Nanobody substitutions against a DUF2795 domain-containing protein

The surface this nanobody covers is a largely helical patch on a DUF2795 domain-containing protein from Pseudonocardia. A tryptophan, an isoleucine and several alanines give the patch a nonpolar middle, bordered by glutamates, arginines, a tyrosine and a short loop with accessible backbone.

Target sequence, possibly a single domain of the protein: MPEPSEGGRARRSVDRAPRSLHERLVDVLCDVRYPAERWEIIAGAAARGADRVTAYRLARLPYRTYPDLDAVLAGVFAAQPAMPTMPTMPTMPRPGRAGS

Starting nanobody (VHH): QVQLQESGGGLVQAGGSLRLSCAASGYTVSEGSTGWYRQAPGKEREFVAAIFDEGGTTYADSVKGRFTISRDNAKNTVYLQMNSLKPEDTAVYYCAAILFRGQELQLYWGQGTQVTVSS

This is the structural model for those sequences.
Amino acid sequence: MPEPSEGGRARRSVDRAPRSLHERLVDVLCDVRYPAERWEIIAGAAARGADRVTAYRLARLPYRTYPDLDAVLAGVFAAQPAMPTMPTMPTMPRPGRAGS
Amino acid sequence: QVQLQESGGGLVQAGGSLRLSCAASGYTVSEGSTGWYRQAPGKEREFVAAIFDEGGTTYADSVKGRFTISRDNAKNTVYLQMNSLKPEDTAVYYCAAILFRGQELQLYWGQGTQVTVSS
Repeated sequence: MPEPSEGGRARRSVDRAPRSLHERLVDVLCDVRYPAERWEIIAGAAARGADRVTAYRLARLPYRTYPDLDAVLAGVFAAQPAMPTMPTMPTMPRPGRAGS
Repeated sequence: QVQLQESGGGLVQAGGSLRLSCAASGYTVSEGSTGWYRQAPGKEREFVAAIFDEGGTTYADSVKGRFTISRDNAKNTVYLQMNSLKPEDTAVYYCAAILFRGQELQLYWGQGTQVTVSS
């Protein structure tokens, strides 16, 4: 019963462009029940197979209670990634080892 | 191959304490996030507490101040210390883990341990 990778990849072909981070977040968080703590949001995303980029962005959410999906999205996009600097972007490490 | 084994459940009087253990194999508890859920009869499974790979913790409002999550990396085990127990804490408690497998985040569940709090 090979279930894990079926989410967005198994869906019918939509248009050519890759899904935006916003679209991926809406998809992986669709089963989250609110109000929700940060863990519940990340667990909901894990249950739907969130990829590493999506998981990394959710891991930056502050520890607080989120009343709805819009608050989560606002939190993700307010936690701005550092402005990319030319050539020194590190390779993304495994999240479980990074610690704080 | 991730396995989570809960233990430490039982019957306790209201006001008492229990410590649940979640022994993990197939991953290192400091490299993933581990949490506890509970499910009372006829109710949906609800979040209780979690400890993240970087050591941060979070709690459901209903247990804040009474429950403490911690881990022992040498034993690869996560604990839930439950104090000031109330009858409404009666439930099956499940350990859960969130970690990467390949390029996707995955959620794993243990089999649960019963906690019964008598009045």

Residues are numbered sequentially along each chain, not by an antibody scheme. All structures and binding effects here are computed rather than measured, and may be mistaken.

At the start, binder Ser33, Tyr37, Phe47, Ala50, Phe52 and Ile98 gather around target Trp39. In the binder's third complementarity-determining region (CDR3), Phe100 rests against target Arg52 and Ala55, while Leu105 covers target Ala46, Ala50 and Ala55. Every substitution is in the binder, and each variant is built from and compared with the template, the best design so far.

1. Glu31Asp, Phe52Leu and Gly102Ala come together. Phe52 in CDR2 lies against target Arg38, Trp39 and Tyr63, Gly102 grazes target Arg52, and Glu31 has no lasting contact. The combination is predicted to destabilize the complex, so the template stays. No reliable pose emerges; losing the aromatic ring may matter, but the three effects cannot be separated.

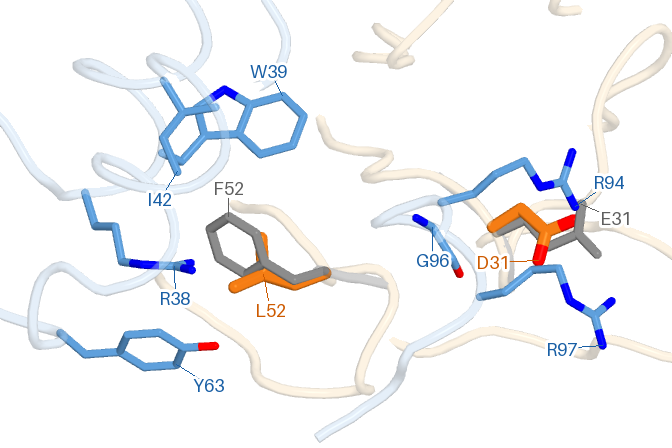
Phe52Leu and Glu31Asp laid onto the earlier pose near target Arg38, Trp39 and Tyr63, with old side chains gray, new ones orange and target residues blue. The close-ups each come from a single predicted structure, whose polar contacts are dashed; some don't hold up in repeat predictions, and the text doesn't count them.

2. Thr58Glu replaces a CDR2 threonine that only brushes target Glu37 and Trp39. It is predicted to stabilize the complex greatly, and this variant becomes the template. In a shifted pose, Glu58 hydrogen-bonds to the backbone of target Arg38 and Trp39 and lies against Glu37, Arg38 and Tyr63. A carboxylate is a good partner for backbone NH groups, which probably outweighs repulsion from target Glu37.

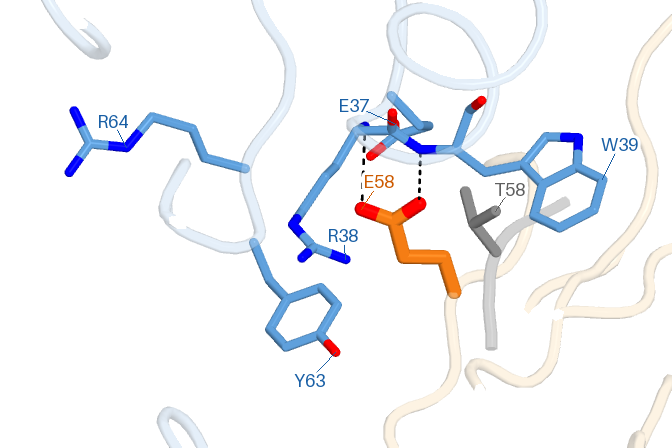
Thr58Glu beside target Glu37, Arg38, Trp39 and Tyr63.

3. Thr34Leu alters a CDR1 residue at the edge of target Trp39, and Glu58Trp replaces the glutamate bonded to the target backbone. The pair is predicted to be severely damaging and is dropped. The binder cannot be placed with confidence. Tryptophan is bulky and cannot accept hydrogen bonds as a carboxylate does, though Leu34 may share the blame.

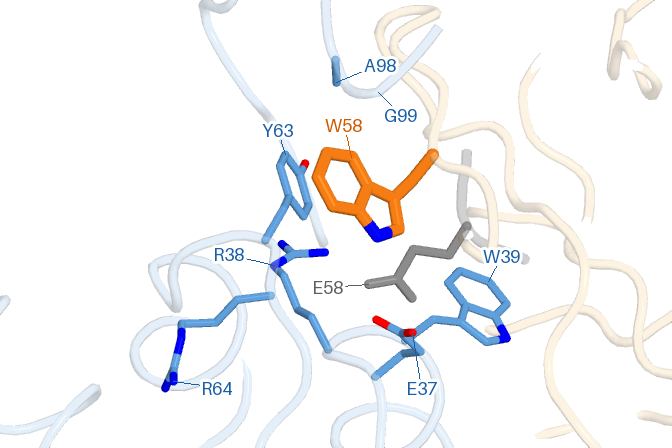
Glu58Trp with target Glu37, Arg38, Trp39 and Tyr63.

4. Glu58Gly, on its own, removes the side chain that reaches the backbone of target Arg38 and Trp39. This is predicted to destabilize the complex sharply, and Glu58 stays. Glycine makes no persistent contact and the pose moves: binder Glu54 gains a salt bridge to target Arg38, but binder Leu107 leaves target Ala46 and Ala47. The side chain at 58 thus seems to help seat the whole nanobody.

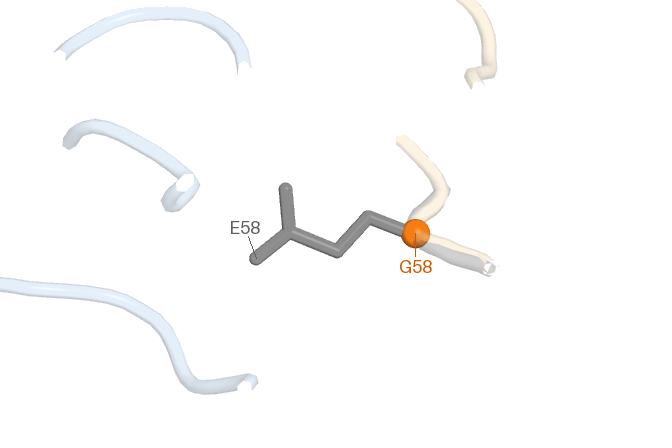
Glu58Gly, with the old binder laid onto the new pose.

5. Glu104Arg and Gln106Arg change CDR3, where Glu104 rests on target Gly49 and Gln106 skims target Ala46. Predicted to be advantageous, both enter the template. Arg104 keeps the contact with target Gly49 and adds a hydrogen bond to its backbone, while Arg106 remains peripheral. The new bond or the more positive charge could explain the gain.

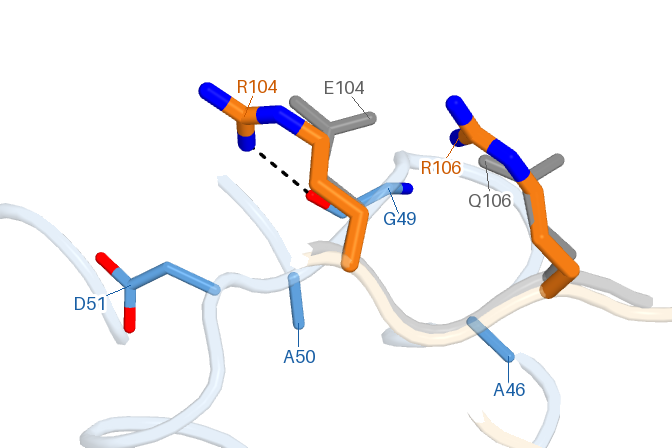
Glu104Arg and Gln106Arg near target Ala46, Gly49, Ala50 and Asp51.

6. Phe100His exchanges a ring that now lies against target Arg52, Ala55 and Tyr56. The substitution is predicted to be tolerated, with no clear change, and the template keeps phenylalanine. Histidine retains only a glancing contact with target Ala55, which suggests that the phenylalanine's particular packing is dispensable.

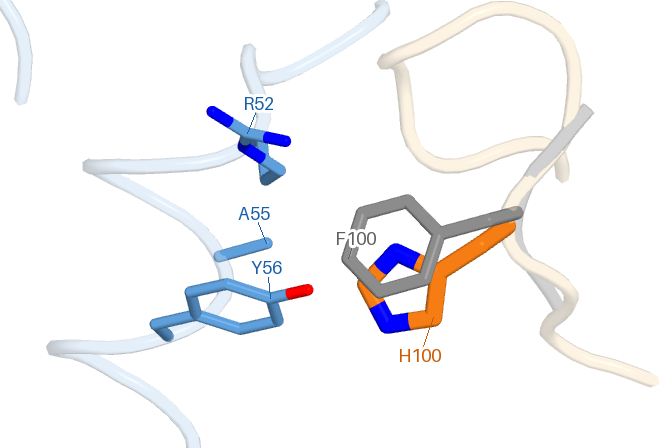
Phe100His beside target Arg52, Ala55 and Tyr56.

7. Phe52Tyr and Glu58Val alter two residues that both meet target Arg38, Trp39 and Tyr63. Together they are predicted to leave stability about the same, and neither is adopted. Tyr52 preserves the ring contacts and hydrogen-bonds to target Arg38 and the Trp39 backbone, while Val58 touches target Glu37. Binder Ser33 replaces Tyr37 as a hydrogen-bond partner of target Trp39. The tyrosine's bonds may compensate for those lost with the glutamate.

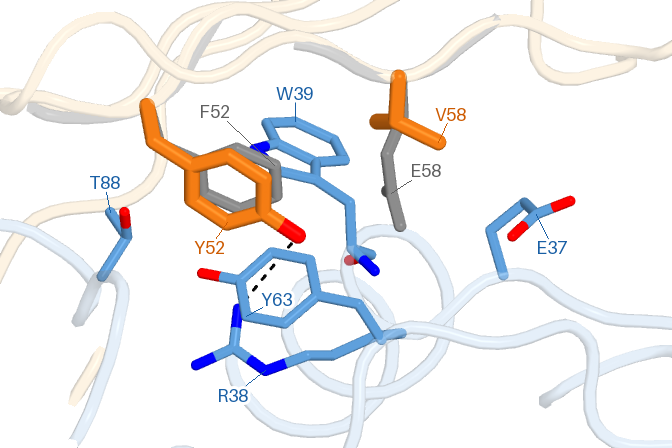
Phe52Tyr and Glu58Val in the new pose, with target Glu37, Arg38, Trp39 and Tyr63.

8. This variant combines Glu31Thr, Phe52Asp and Gly102Gln. Glu31 has no steady partner, Phe52 covers target Arg38, Trp39 and Tyr63, and the Gly102 backbone hydrogen-bonds to target Arg52. The set is predicted to stabilize the complex, and all three carry forward. Asp52 forms a salt bridge with target Arg38 and a hydrogen bond with Tyr63, which loses its bond to binder Glu54. Target Trp39 again trades its bond with binder Tyr37 for one with Ser33. Since Thr31 and Gln102 make no lasting contact, Asp52 is the likeliest contributor, although it is not tested alone.

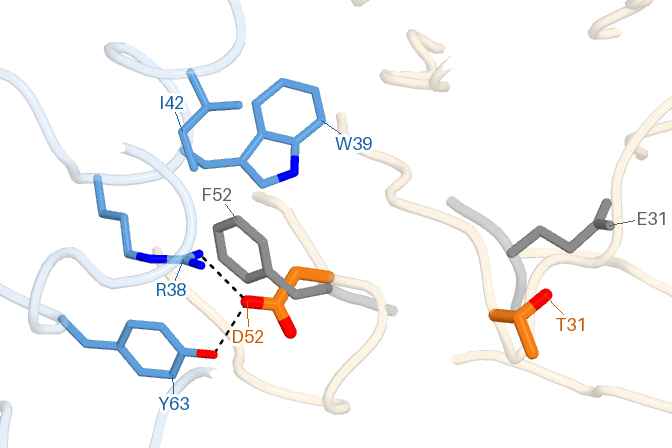
Phe52Asp and Glu31Thr with target Arg38, Trp39, Ile42 and Tyr63.

9. Arg106Ser shortens a residue that scarcely reaches target Ala46. It is predicted to be tolerated without benefit, so Arg106 remains. Serine is equally marginal, and binder Arg104 loses its hydrogen bond to target Gly49. Apparently neither that bond nor the charge at 106 is essential.

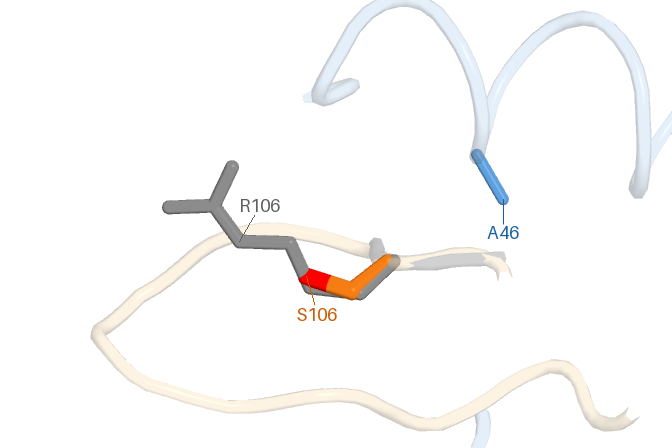
Arg106Ser in the new pose, near target Ala46.

10. Leu99Val, Gln102Ser and Gln103Asp all fall in CDR3. Of the original residues, only Gln103 steadily engages the target, through a hydrogen bond to Arg52. The predicted effect is neutral and the template is unchanged. Asp103 makes a salt bridge with that arginine, and binder Ile98 gains contact with target Ala46. The ion pair may offer little over the hydrogen bond once the cost of displacing water is paid.

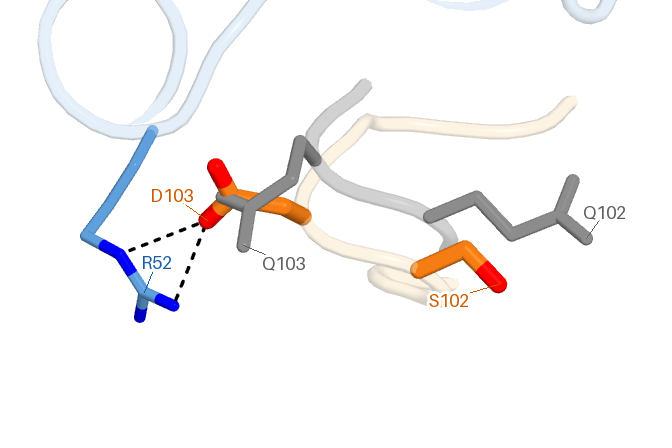
Gln103Asp and Gln102Ser in the new pose, near target Arg52.

11. Asp52Thr, Tyr59Asn and Leu107Phe span CDR2 and CDR3. Asp52 bonds to target Arg38 and Tyr63, Tyr59 grazes target Glu37, and Leu107 sits on target Ala46 and Ala47. The variant is predicted to be highly damaging and is set aside. With no dependable pose, the cause is uncertain; loss of the salt bridge and crowding of the alanines are both plausible.

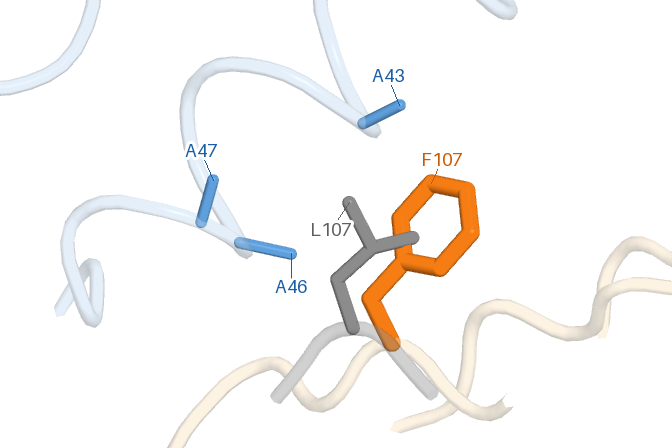
Leu107Phe beside target Ala43, Ala46 and Ala47.

12. Thr34Leu, Asp52Ile and Leu107Val replace the threonine bordering target Trp39, the aspartate paired with target Arg38, and the leucine over target Ala46 and Ala47. They are predicted to destabilize the complex strongly, and none is kept. Ile52 merely leans on target Tyr63, Val107 reaches only target Ala46, and Leu34 stays marginal. Binder Ser33 also loses its bond to target Trp39, and Leu105 its packing against target Ala50. Polar and nonpolar losses probably add up.

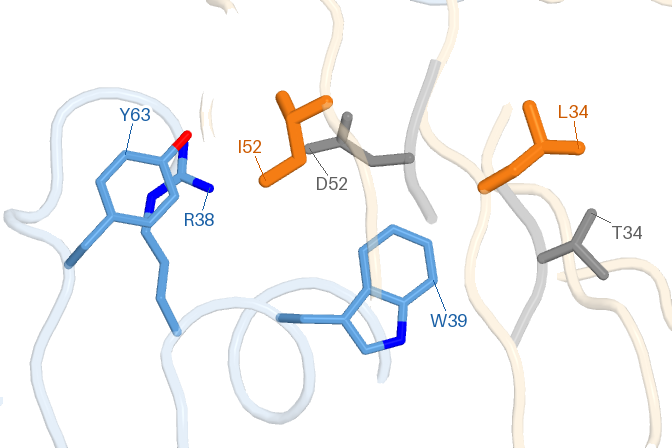
Asp52Ile and Thr34Leu with target Arg38, Trp39 and Tyr63.

13. Ser33Leu and Ile98Tyr enlarge two neighbors of target Trp39: Ser33 hydrogen-bonds to it, and Ile98 fits against it and target Ile42 and Ala43. This pairing is predicted to be very damaging, and the template stands. No trustworthy pose is available. Leucine cannot make the serine's side-chain bond, and either larger residue might leave too little room for the tryptophan.

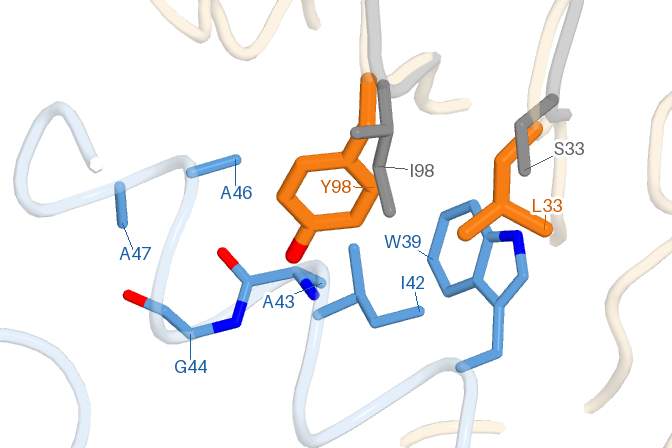
Ile98Tyr and Ser33Leu laid onto the earlier pose, near target Trp39, Ile42 and Ala43.

14. Asp52Asn neutralizes the partner of target Arg38 and Tyr63, while Phe100Gly removes the ring on target Arg52 and Ala55. Predicted to destabilize the complex, the two are left behind. Asn52 keeps the hydrogen bond to target Tyr63 but has no salt bridge. Gly100 only skims target Met92, and binder Leu105 loses its packing against target Ala50. The missing charge may be responsible, as may a more flexible CDR3.

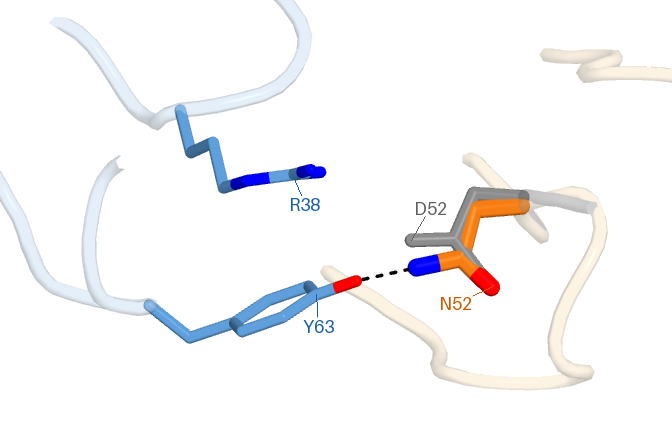
Asp52Asn in the new pose, with target Arg38 and Tyr63.

15. Asp52Tyr, Phe100Trp and Gln103Ser change the residue bridging to target Arg38 and two that contact target Arg52. The result is predicted to be severely damaging and is not retained. In an altered pose, Tyr52 hydrogen-bonds to target Arg38, Trp100 spreads over target Asp51, Arg52, Met89 and Pro90, and Ser103 makes only slight contact. Binder Glu58 and Leu105 each lose some packing. Tyr52 is tolerated in variant 7, but there it replaces phenylalanine and accompanies Val58; here it costs a salt bridge, which the added aromatic contacts may not repay.

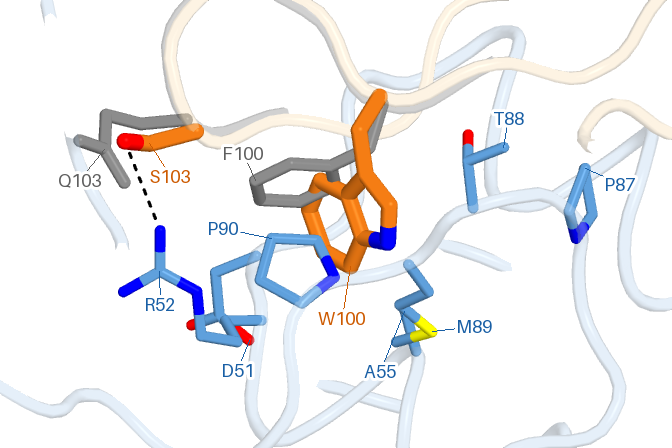
Phe100Trp and Gln103Ser in the new pose, with target Asp51, Arg52, Met89 and Pro90.

16. Thr34Val swaps a hydroxyl for a methyl group in a residue that hardly meets target Trp39. It is predicted to destabilize the complex, so Thr34 stays. Valine's direct contact is just as slight, yet binder Asp52 loses its salt bridge to target Arg38. Binder Ile98 gains contact with target Ala46, and binder Asp61 no longer sits close to target Glu37. The hydroxyl may act indirectly, supporting the shape of the nanobody's binding face.

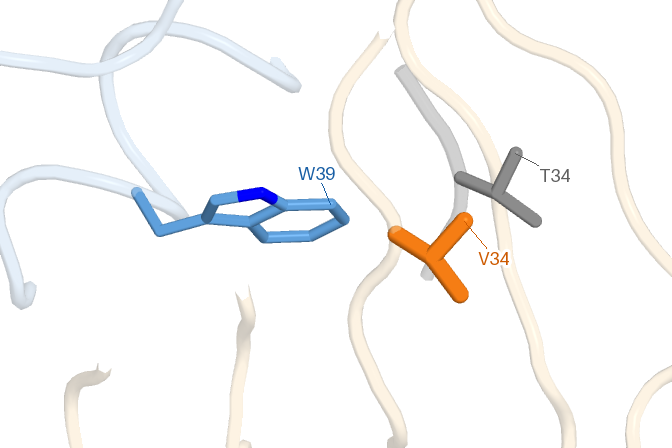
Thr34Val near target Trp39.

17. Phe100Met and Arg104Thr replace the ring on target Arg52 and Ala55 and the arginine bonded to target Gly49. The pair is predicted to be tolerated, with no real gain, and the template holds. As the pose shifts, Met100 meets target Arg52, Met89 and Pro90, Thr104 keeps only faint contacts, and binder Gln103 gains a backbone-to-backbone hydrogen bond with target Arg52. This part of CDR3 seems to allow several comparable arrangements.

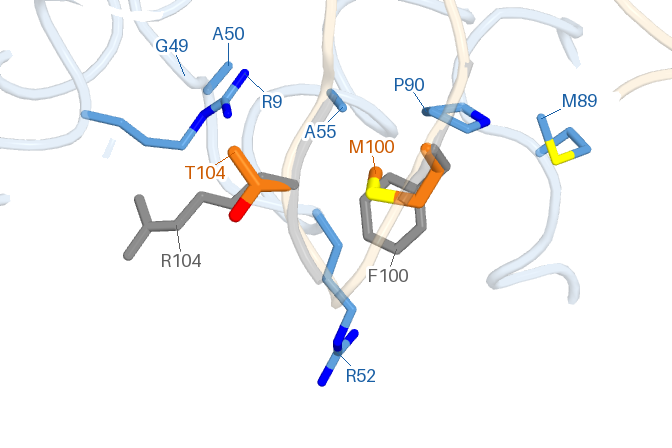
Phe100Met and Arg104Thr in the new pose, with target Gly49, Arg52, Met89 and Pro90.

18. Ala50Met, Glu54Ile and Glu58Ile make CDR2 more hydrophobic. Binder Ala50 lies against target Trp39, Glu54 brushes target Tyr63, and Glu58 bonds to the backbone of target Arg38 and Trp39. The trio is predicted to destabilize the complex greatly and is discarded. No pose is convincing, but methionine could crowd the tryptophan, and isoleucine gives up the glutamate's hydrogen bonds with no Tyr52 to compensate.

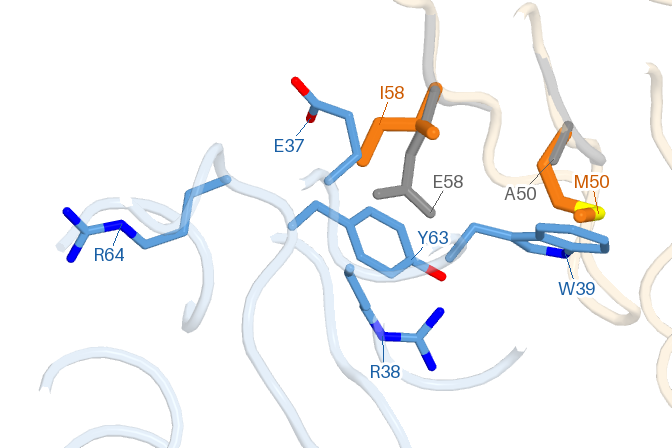
Glu58Ile and Ala50Met laid onto the earlier pose, near target Glu37, Arg38, Trp39 and Tyr63.

The best design in this ranked series is variant 8, carrying Glu31Thr, Phe52Asp, Thr58Glu, Gly102Gln, Glu104Arg and Gln106Arg. Its interface is modelled with confidence, and it is predicted to form a far more stable complex than the starting nanobody.

Final sequence: QVQLQESGGGLVQAGGSLRLSCAASGYTVSTGSTGWYRQAPGKEREFVAAIDDEGGTEYADSVKGRFTISRDNAKNTVYLQMNSLKPEDTAVYYCAAILFRQQRLRLYWGQGTQVTVSS

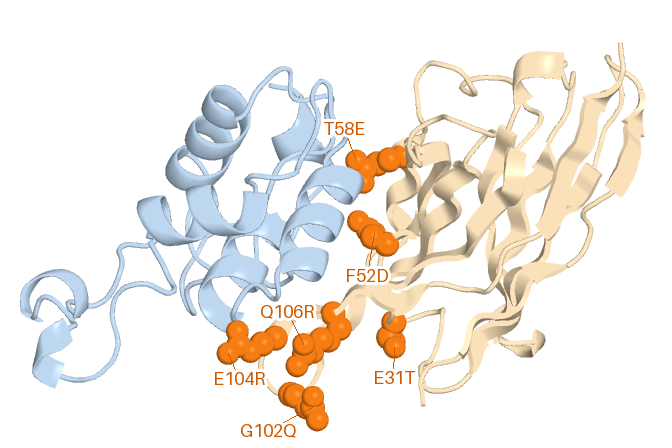
The whole final complex, with the target pale blue, the binder pale orange and side chains that differ from the start as orange spheres.

The predictions favor a binder that fits closely around target Trp39, with small residues at binder positions 33 and 50, aromatic framework residues at 37 and 47, and isoleucine at 98. Beside this pocket, they favor polar groups with specific partners. Binder Glu58, which accepts hydrogen bonds from the backbone of target Arg38 and Trp39, has the clearest support from single substitutions. Binder Asp52, paired with target Arg38 and Tyr63, also appears preferred, although that evidence comes from combined changes.

In CDR3, the favored design lays Leu105 and Leu107 over the target's alanines, with a backbone hydrogen bond from Leu105 to target Ala50. Binder positions 99, 100, 102, 103, 104 and 106 accept some variety. The predictions argue against glycine at 58 and against valine in place of Thr34, despite that threonine's slight contact. Less directly, they also disfavor removing the charge at 52, placing glycine at 100, resizing Leu107 and adding bulk around target Trp39.